# Designing a minibinder for a bacterial metallophosphoesterase family protein

Target sequence: MRIAFISDIHANYEALQTVLEDIETQSIDEIVSLGDIVGYGPNPNECAAVVKERCEKSVLGNHDQAALGLLSTEYFNEIAKQATQWTINNLSEDTKAYLSSLPFTEKIEDVRLNHSSPLDPEKWTYVLTLEEAKRQFAGFDERICFIGHSHVPIVLEQGAERPSAIRYPSDEPLELFPDRRYIVNVGSVGQPRDRDPRSAYVWYDTQLQTLCLRRLDYEVQTVREKIREAGLPEFLGNRLVEGM

Starting binder: MKVIADESGKKFIFIGKNITAIVIKIDENKYFVLTIRKNGESESYIKEGELWQVLDFVLFEVFAE

Predicted structure:
């Protein structure tokens, strides 16, 4: 079975449509959302409707929680506060109902699904280092946990007799060892932050035990114009061009 | 950019091209932040928030152009 993992869509409809087109070419059996469907971007309702229709499983992200008014913005910067308030004011009732239905944690087959981290998922911990990954491996029993949140694709391999390692996925299939556990960050569909502006998603082939990172050009200028027209801070569109 | 954390997950060093940032938890929802620029200028302050919000600030505001 081949599973596509999409994350951190951030209401970027053009990036999402490009990813779905690529998914049609990659022999994908199921699509999973890892959260942050909304936030920052100009198309929250359109993205939520697509995720609801197309994804077998979905989990809640911190920007989804904020858009429901369930996460304090006290410590957000002004741009993030403005974007969150705009999103709250523009969510449809159908989108609110869908996002409210999402769990923090899910499972499909023998893989674990969380937006940020499997241990205490509501704390939105960034898993950026092997030291944090070591703690996180105690938070799930499945062999592989797929996450987003950082918008940067990485593979964290659990150490045992061999040392722990960070590995970097690419469009070349990456082989997973059957006797090791993994935390895999799938990057961001709508707001890449690794200085590559191309939309990112990962598929996992359960039979071949391989991962592939997809990076796709999309109509970024259309998204920038939508952000400007919506009255959202222009920085939110400008950053998409740089993968920031 | 390179991120180094201690075993406790309370201390972080972020090393970029033009800025190094050091983040240390000092209390619940309070973190000491020290930035050192390539030209030797430094700045320190307290950033309030949960860890993920403080790391988000460092990654995407301190290291933003």
């Amino acid at each position: 079975m081949r599973i596509a993992f999409i994350s951190d869509i951030h209401a970027n409809y053009e990036a999402l449509q490009t990813v779905l087109e690529d998914i049609e070419t990659q022999s994908i059996d199921e699509i999973v959302s890892l959260g942050d469907i909304v936030g920052y971007g100009p198309n929250p309702n359109e993205c939520a409707a697509v995720v609801k229709e197309r994804c077998e499983k979905s989990v809640l992200g911190n920007h989804d929680q904020a858009a429901l008014g369930l996460l304090s913005t006290e410590y957000f910067n002004e741009i993030a506060k403005q974007a969150t308030q705009w999103t709250i004011n523009n969510l449809s009732e159908d989108t609110k109902a869908y996002l409210s239905s999402l769990p923090f944690t899910e499972k499909i087959e023998d893989v674990r699904l969380n937006h940020s981290s499997p241990l205490d998922p509501e704390k939105w911990t960034y898993v950026l280092t092997l030291e944090e990954a070591k703690r996180q491996f105690a938070g799930f029993d499945e062999r592989i946990c797929f996450i987003g949140h950082s918008h940067v694709p990485i593979v964290l391999e659990q150490g045992a007799e061999r040392p722990s390692a960070i590995r970097y996925p690419s469009d070349e299939p990456l082989e997973l060892f059957p006797d090791r556990r993994y935390i895999v960050n799938v990057g961001s569909v709508g707001q890449p932050r690794d200085r590559d502006p191309r939309s990112a998603y990962v598929w996992y082939d359960t039979q071949l035990q391989t991962l592939c990172l997809r990076r796709l050009d999309y109509e970024v200028q259309t998204v920038r114009e939508k952000i400007r027209e919506a009255g959202l801070p222009e920085f939110l569109g400008n950053r998409l061009v740089e993968g920031m | 950019m390179k991120v180094i954390a201690d075993e406790s997950g309370k201390k972080f060093i972020f090393i970029g091209k033009n800025i190094t940032a050091i983040v240390i938890k000092i209390d619940e929802n309070k973190y000491f932040v020290l930035t050192i620029r390539k030209n030797g200028e430094s700045e320190s302050y307290i950033k309030e928030g949960e860890l993920w919000q403080v790391l988000d600030f460092v990654l995407f505001e301190v290291f933003a152009e």

Every structure and binding outcome described here is a computed prediction, not a measurement.

## Trial 1: L59M

Q: Is L59M predicted to make this binder stickier to the target?

A: Yes, stickier. On the binder's helix, L59 only grazes target L128, whereas M59 rests against both Y126 and L128. Methionine's longer, flexible side chain probably reaches this hydrophobic loop surface more easily. The variant becomes the incumbent, the best design so far.

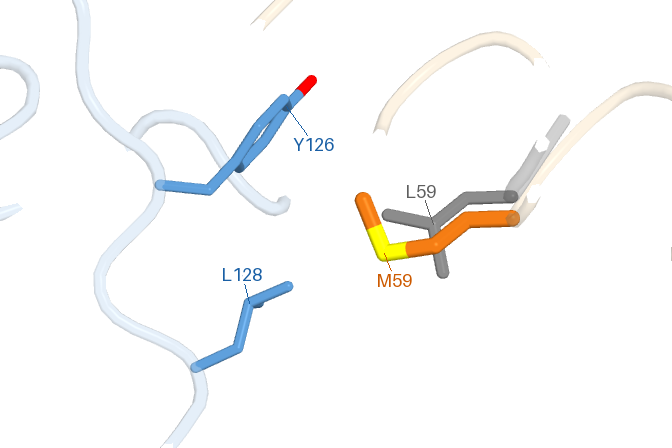
L59M beside target Y126 and L128, with the old side chain gray, the new one orange and target residues blue. Throughout, dashed lines are the polar contacts of just the one model drawn; only those that persist from model to model count as bonds in the text.

## Trial 2: E43K/F63L

Q: How does E43K/F63L fare against the target compared with the incumbent?

A: It is predicted to fare better. Binder position 43, on the fifth strand, makes no lasting target contact as either residue. On the helix, F63 brushes target R195, and L63 loses even that. The contacts do not explain the gain, and neither swap can be credited alone. Both carry forward.

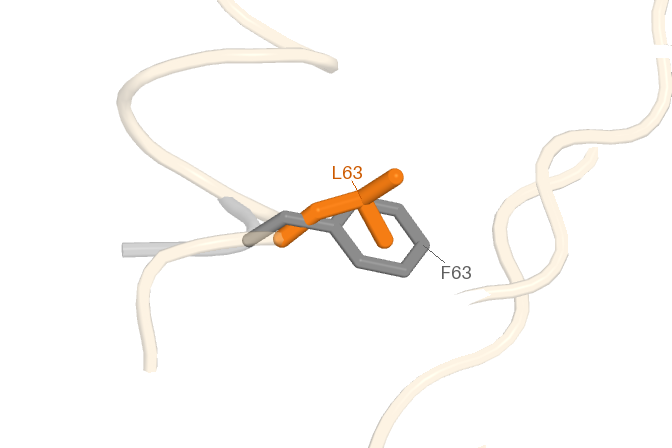
F63L, with no target residue near enough to draw.

## Trial 3: Q53V

Q: Does Q53V reduce how well the binder holds onto the target?

A: No, the predicted hold becomes firmer. The binder's helical Q53 lies against target Y75, while V53 touches F76 as well. A compact nonpolar group plausibly suits these aromatic rings better than an amide does.

Other contacts shift too. Binder K47 gains a hydrogen bond to the backbone of target Y75, binder F60 trades target R193 for F235 and R239, and binder E61 loses its hydrogen bond to target N77. V53 joins the incumbent.

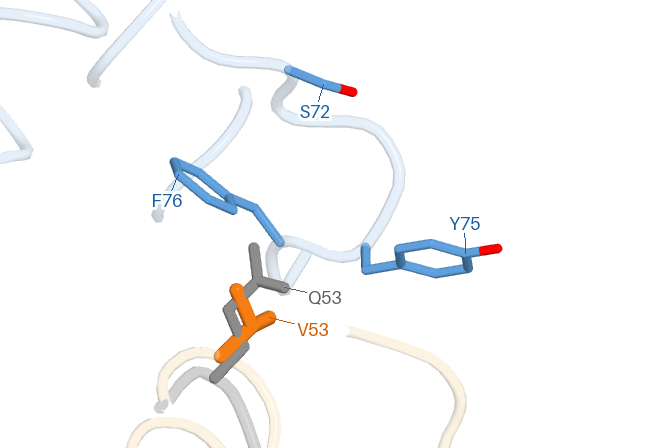
Q53V with target S72, Y75 and F76.

## Trial 4: E48V

Q: Is E48V worth pursuing for binding?

A: Not on this incumbent, where it is predicted to bind far worse. E48, on the binder's fifth strand, leans on target Y75. With valine, the complex cannot be modelled reliably, so there are no new contacts to compare and the cause stays uncertain. The incumbent keeps E48.

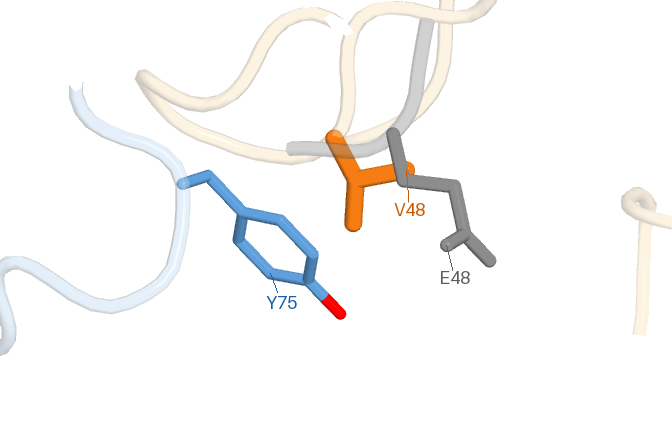
E48V overlaid on the incumbent's pose, beside target Y75.

## Trial 5: D56Y

Q: Does D56Y leave binding unchanged?

A: No, predicted binding goes down sharply. From the binder's helix, D56 sits against target Y126, hydrogen-bonds to it and forms a salt bridge with target R193. The variant has no dependable placement on the target. Tyrosine removes the negative charge and adds a bulky ring, and either change could upset this polar network. D56 stays.

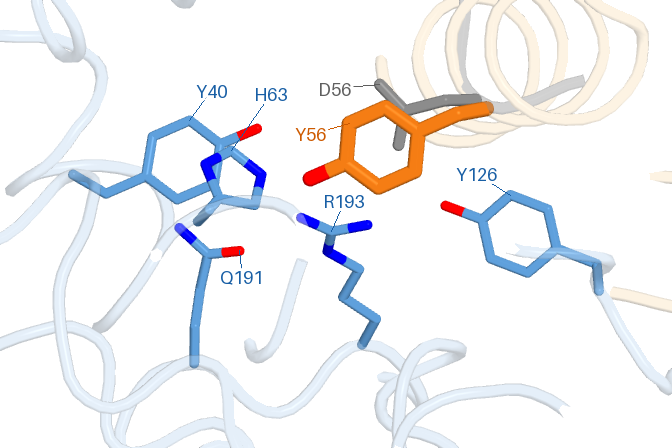
D56Y overlaid on the incumbent's pose, among target residues including Y126 and R193.

## Trial 6: D56Q/M59Y

Q: Is D56Q/M59Y expected to make the binder stickier?

A: No, much less sticky, and how it would sit on the target is unresolved. Glutamine can form hydrogen bonds but cannot replace the salt bridge from binder D56 to target R193. Tyrosine puts a rigid ring where binder M59 fits against target Y126 and L128. Losing the charge is a likely factor, given D56Y, but the effects of these helix swaps cannot be separated. Neither is kept.

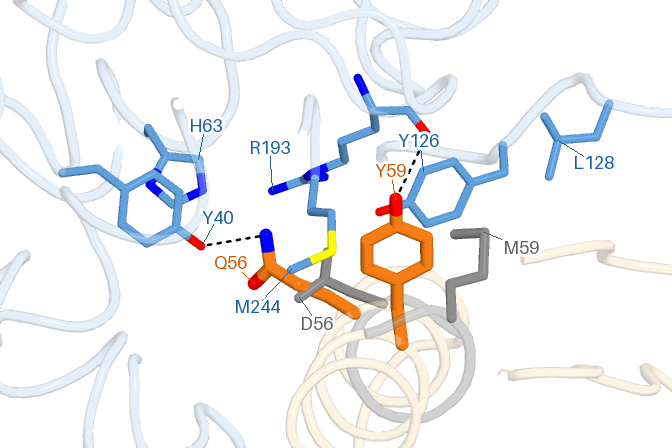
D56Q/M59Y with target residues including Y126, L128 and R193.

## Trial 7: M59L

Q: How does M59L compare with the incumbent?

A: It fares far worse in the prediction. Restored to the binder's helix, leucine now touches target Y126 and L128 just as methionine does, so the visible differences lie elsewhere. Binder K47 loses its hydrogen bond to target Y75, binder N29 meets that tyrosine, and binder F60 exchanges target F235 and R239 for Y126 and R193.

Branched leucine may seat the helix differently against the same partners. Both comparisons of these residues favor methionine, which stays.

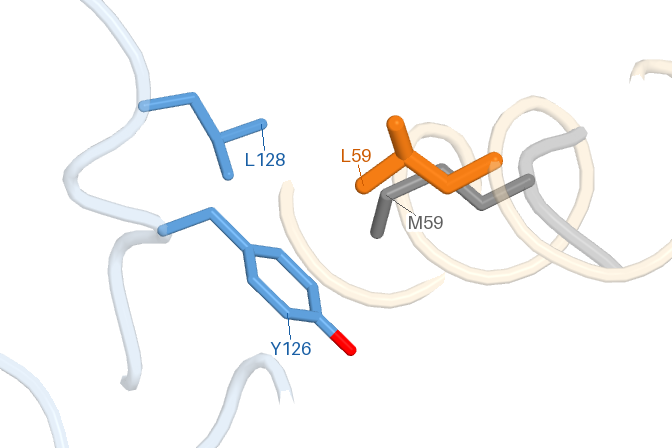
M59L beside target Y126 and L128.

## Trial 8: V3I

Q: Does V3I weaken the binder's hold on the target?

A: Yes, the modelled hold is reduced. On the binder's first strand, valine and isoleucine both contact target L128 and T129. The extra carbon finds no new partner and may crowd the fit, though the contacts do not show this. V3 remains.

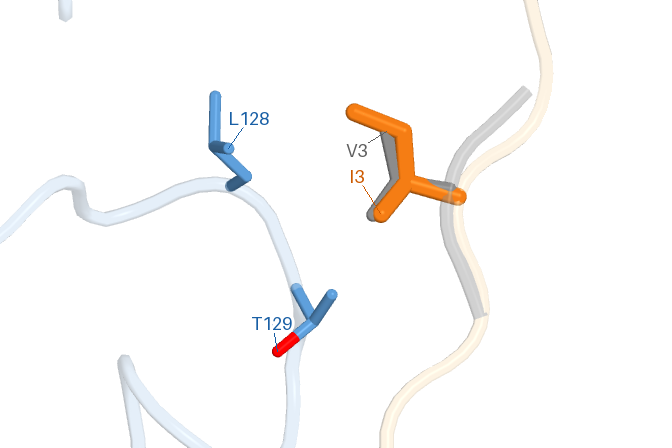
V3I beside target L128 and T129.

## Trial 9: F14H

Q: Is F14H worth pursuing for binding?

A: No, it is predicted to bind far worse, with no trustworthy arrangement of the complex. F14, on the binder's second strand, only skims target L128, which seems too little to explain such a loss. The phenyl ring may also support the binder's own hydrophobic core, a job that polar histidine would do poorly. F14 is retained.

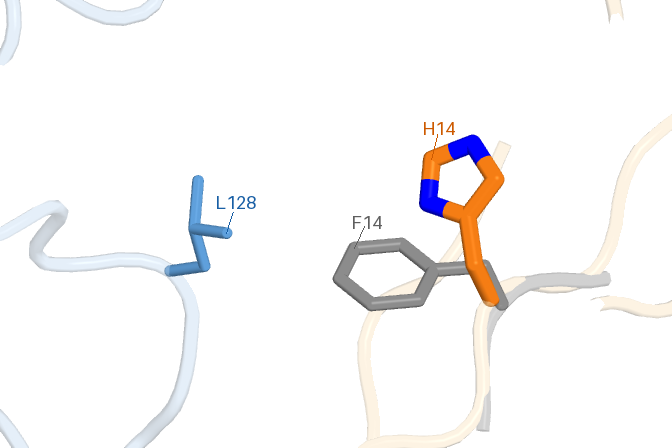
F14H overlaid on the incumbent's pose, beside target L128.

## Trial 10: E48D/F60R

Q: Does E48D/F60R leave binding unchanged?

A: No, computed binding drops steeply, and the variant cannot be placed with confidence. E48D shortens the binder's strand residue that touches target Y75. F60R puts a positive charge on the helix where phenylalanine meets target F235 and R239, with R193 nearby. Repulsion between arginines is plausible, but either swap could be responsible. The incumbent stands.

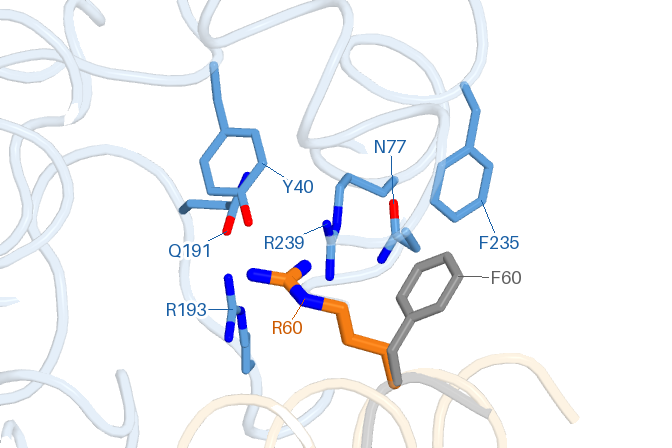
F60R overlaid on the incumbent's pose, among target residues including R193, F235 and R239.

## Trial 11: L63N

Q: Does L63N make the binder stickier?

A: No, it is predicted to be about equally sticky. In the current incumbent, the helical L63 touches target R193 and hydrogen-bonds through its own backbone to target R195. N63 keeps the backbone bond and replaces the contact with a hydrogen bond to the backbone of R193. The exchange appears roughly even, and L63 stays.

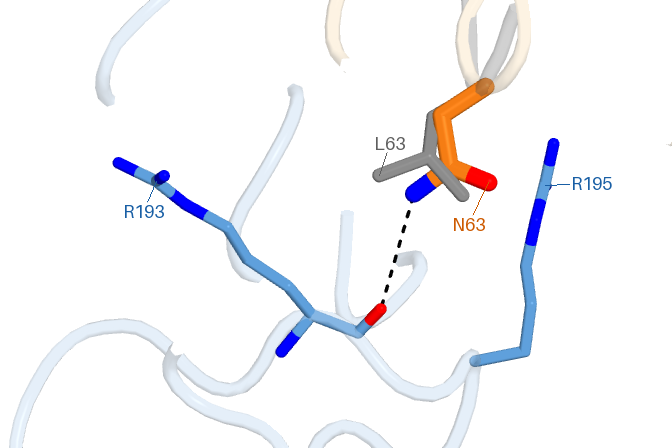
L63N beside target R193 and R195.

## Trial 12: F60D

Q: How does F60D fare against the target, relative to the incumbent?

A: It fares better, as modelled. The binder's helix gives up the ring contacts of F60 with target F235 and R239, and D60 forms salt bridges with target R193 and R239. Binder F14 also settles against target L128.

A carboxylate probably complements this positively charged patch better than a ring does. That fits the suspected repulsion in F60R without proving it. D60 enters the incumbent.

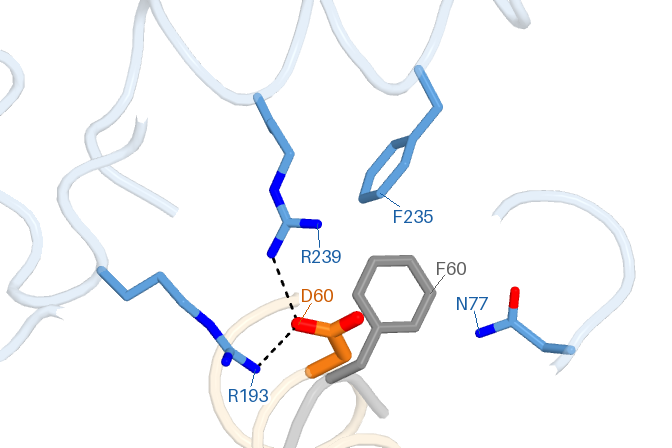
F60D with target N77, R193, F235 and R239.

## Trial 13: E48V

Q: With D60 in place, does E48V reduce the binder's hold?

A: No, the predicted hold is essentially unaffected. V48 touches target Y75 from the binder's strand just as E48 does, although binder K47 loses its hydrogen bond to that tyrosine's backbone.

The only sequence difference from trial 4 is F60D. Its salt bridges may anchor the binder well enough to absorb this swap, so an outcome can depend on the rest of the design. With nothing gained, E48 stays.

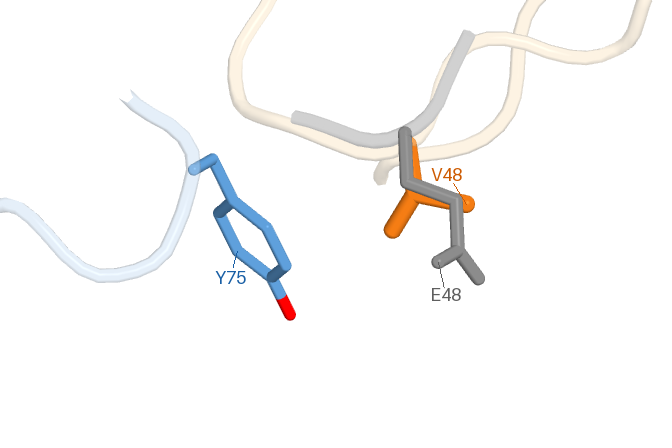
E48V beside target Y75.

## Trial 14: G49Q/F57S

Q: Is G49Q/F57S worth pursuing for binding?

A: No, it is expected to bind far worse, and no reliable complex emerges. G49, in a binder loop, only brushes target Y75, and the helical F57 makes similarly faint contact with target N77. Those contacts explain little. Glycine may permit a turn that glutamine strains, or the phenyl ring may help brace the helix, but the pairing leaves the cause open. Both swaps are dropped.

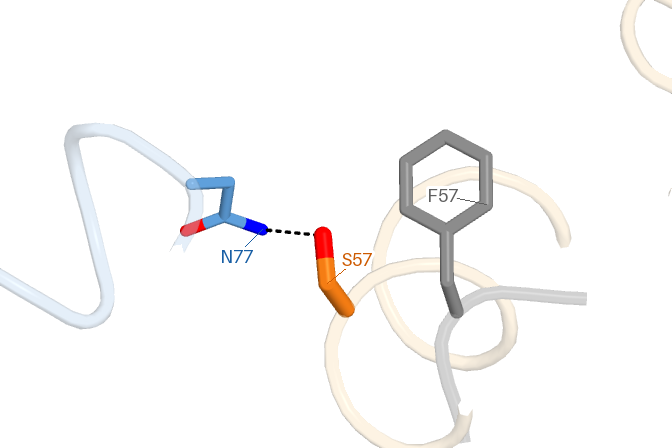
F57S beside target N77.

## Trial 15: L51P

Q: Does L51P leave binding unchanged?

A: Yes, predicted binding is about the same. Neither residue at binder position 51 has a persistent target contact. Proline often disrupts helices, but this position is near the start of one, where it is more easily accommodated. The incumbent keeps L51.

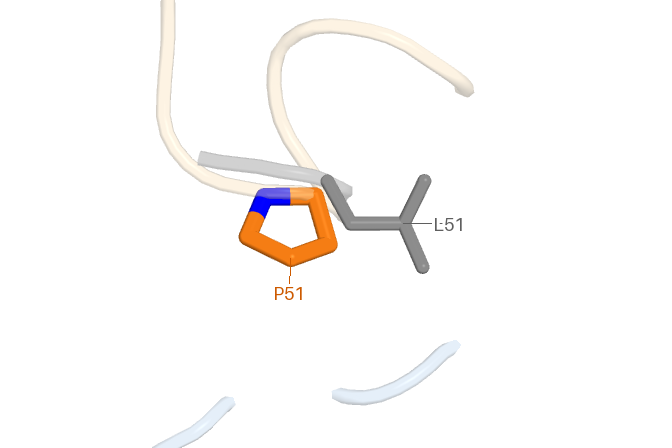
L51P, with no target residue close enough to show.

## The final design

The best design is the incumbent from trial 12, carrying E43K/Q53V/L59M/F60D/F63L. It is predicted to bind far better than the starting binder, through a confidently modelled interface.

Final binder: MKVIADESGKKFIFIGKNITAIVIKIDENKYFVLTIRKNGESKSYIKEGELWVVLDFVMDEVLAE

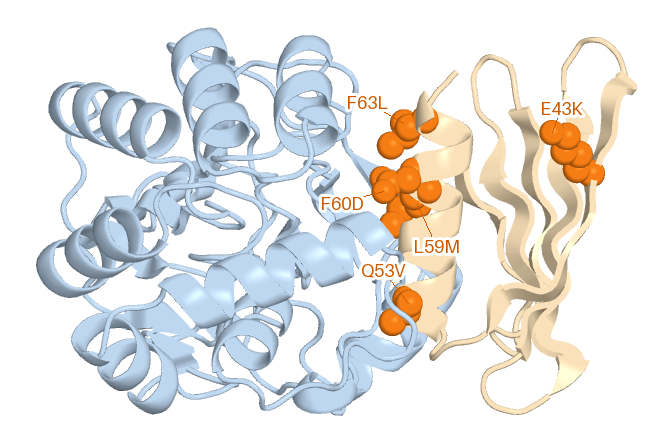
The final complex, with the target pale blue, the binder pale orange and side chains that differ from the start as orange spheres.

## What this target wants

The predictions favor a binder helix that combines nonpolar contacts with well-placed acids. Binder W52, never swapped, lies against target N62, L71, F76, W124 and Y126, with binder L55 also on Y126. Position 53 favors a small hydrophobic side chain against target Y75 and F76. Position 59 favors flexible methionine over leucine against target Y126, L128 and R193. Aspartates suit positions 56 and 60, the first engaging target Y126 and R193 and the second bridging R193 and R239.

Around the helix, binder V3 and F14 are the preferred hydrophobic partners for target L128, and binder K47 and E48 meet target Y75. Binder residues 7 and 63 offer backbone hydrogen bonds to target R135 and R195, respectively. Position 63 tolerates asparagine, and position 51 tolerates proline.

The predictions argue against replacing the acid at 56, enlarging V3 or putting histidine at 14. Valine at 48 is tolerated only in the design with D60. On weaker evidence from paired swaps, they also advise against a positive charge at 60, a bulky ring at 59, shortening E48, and replacing G49 and F57 together.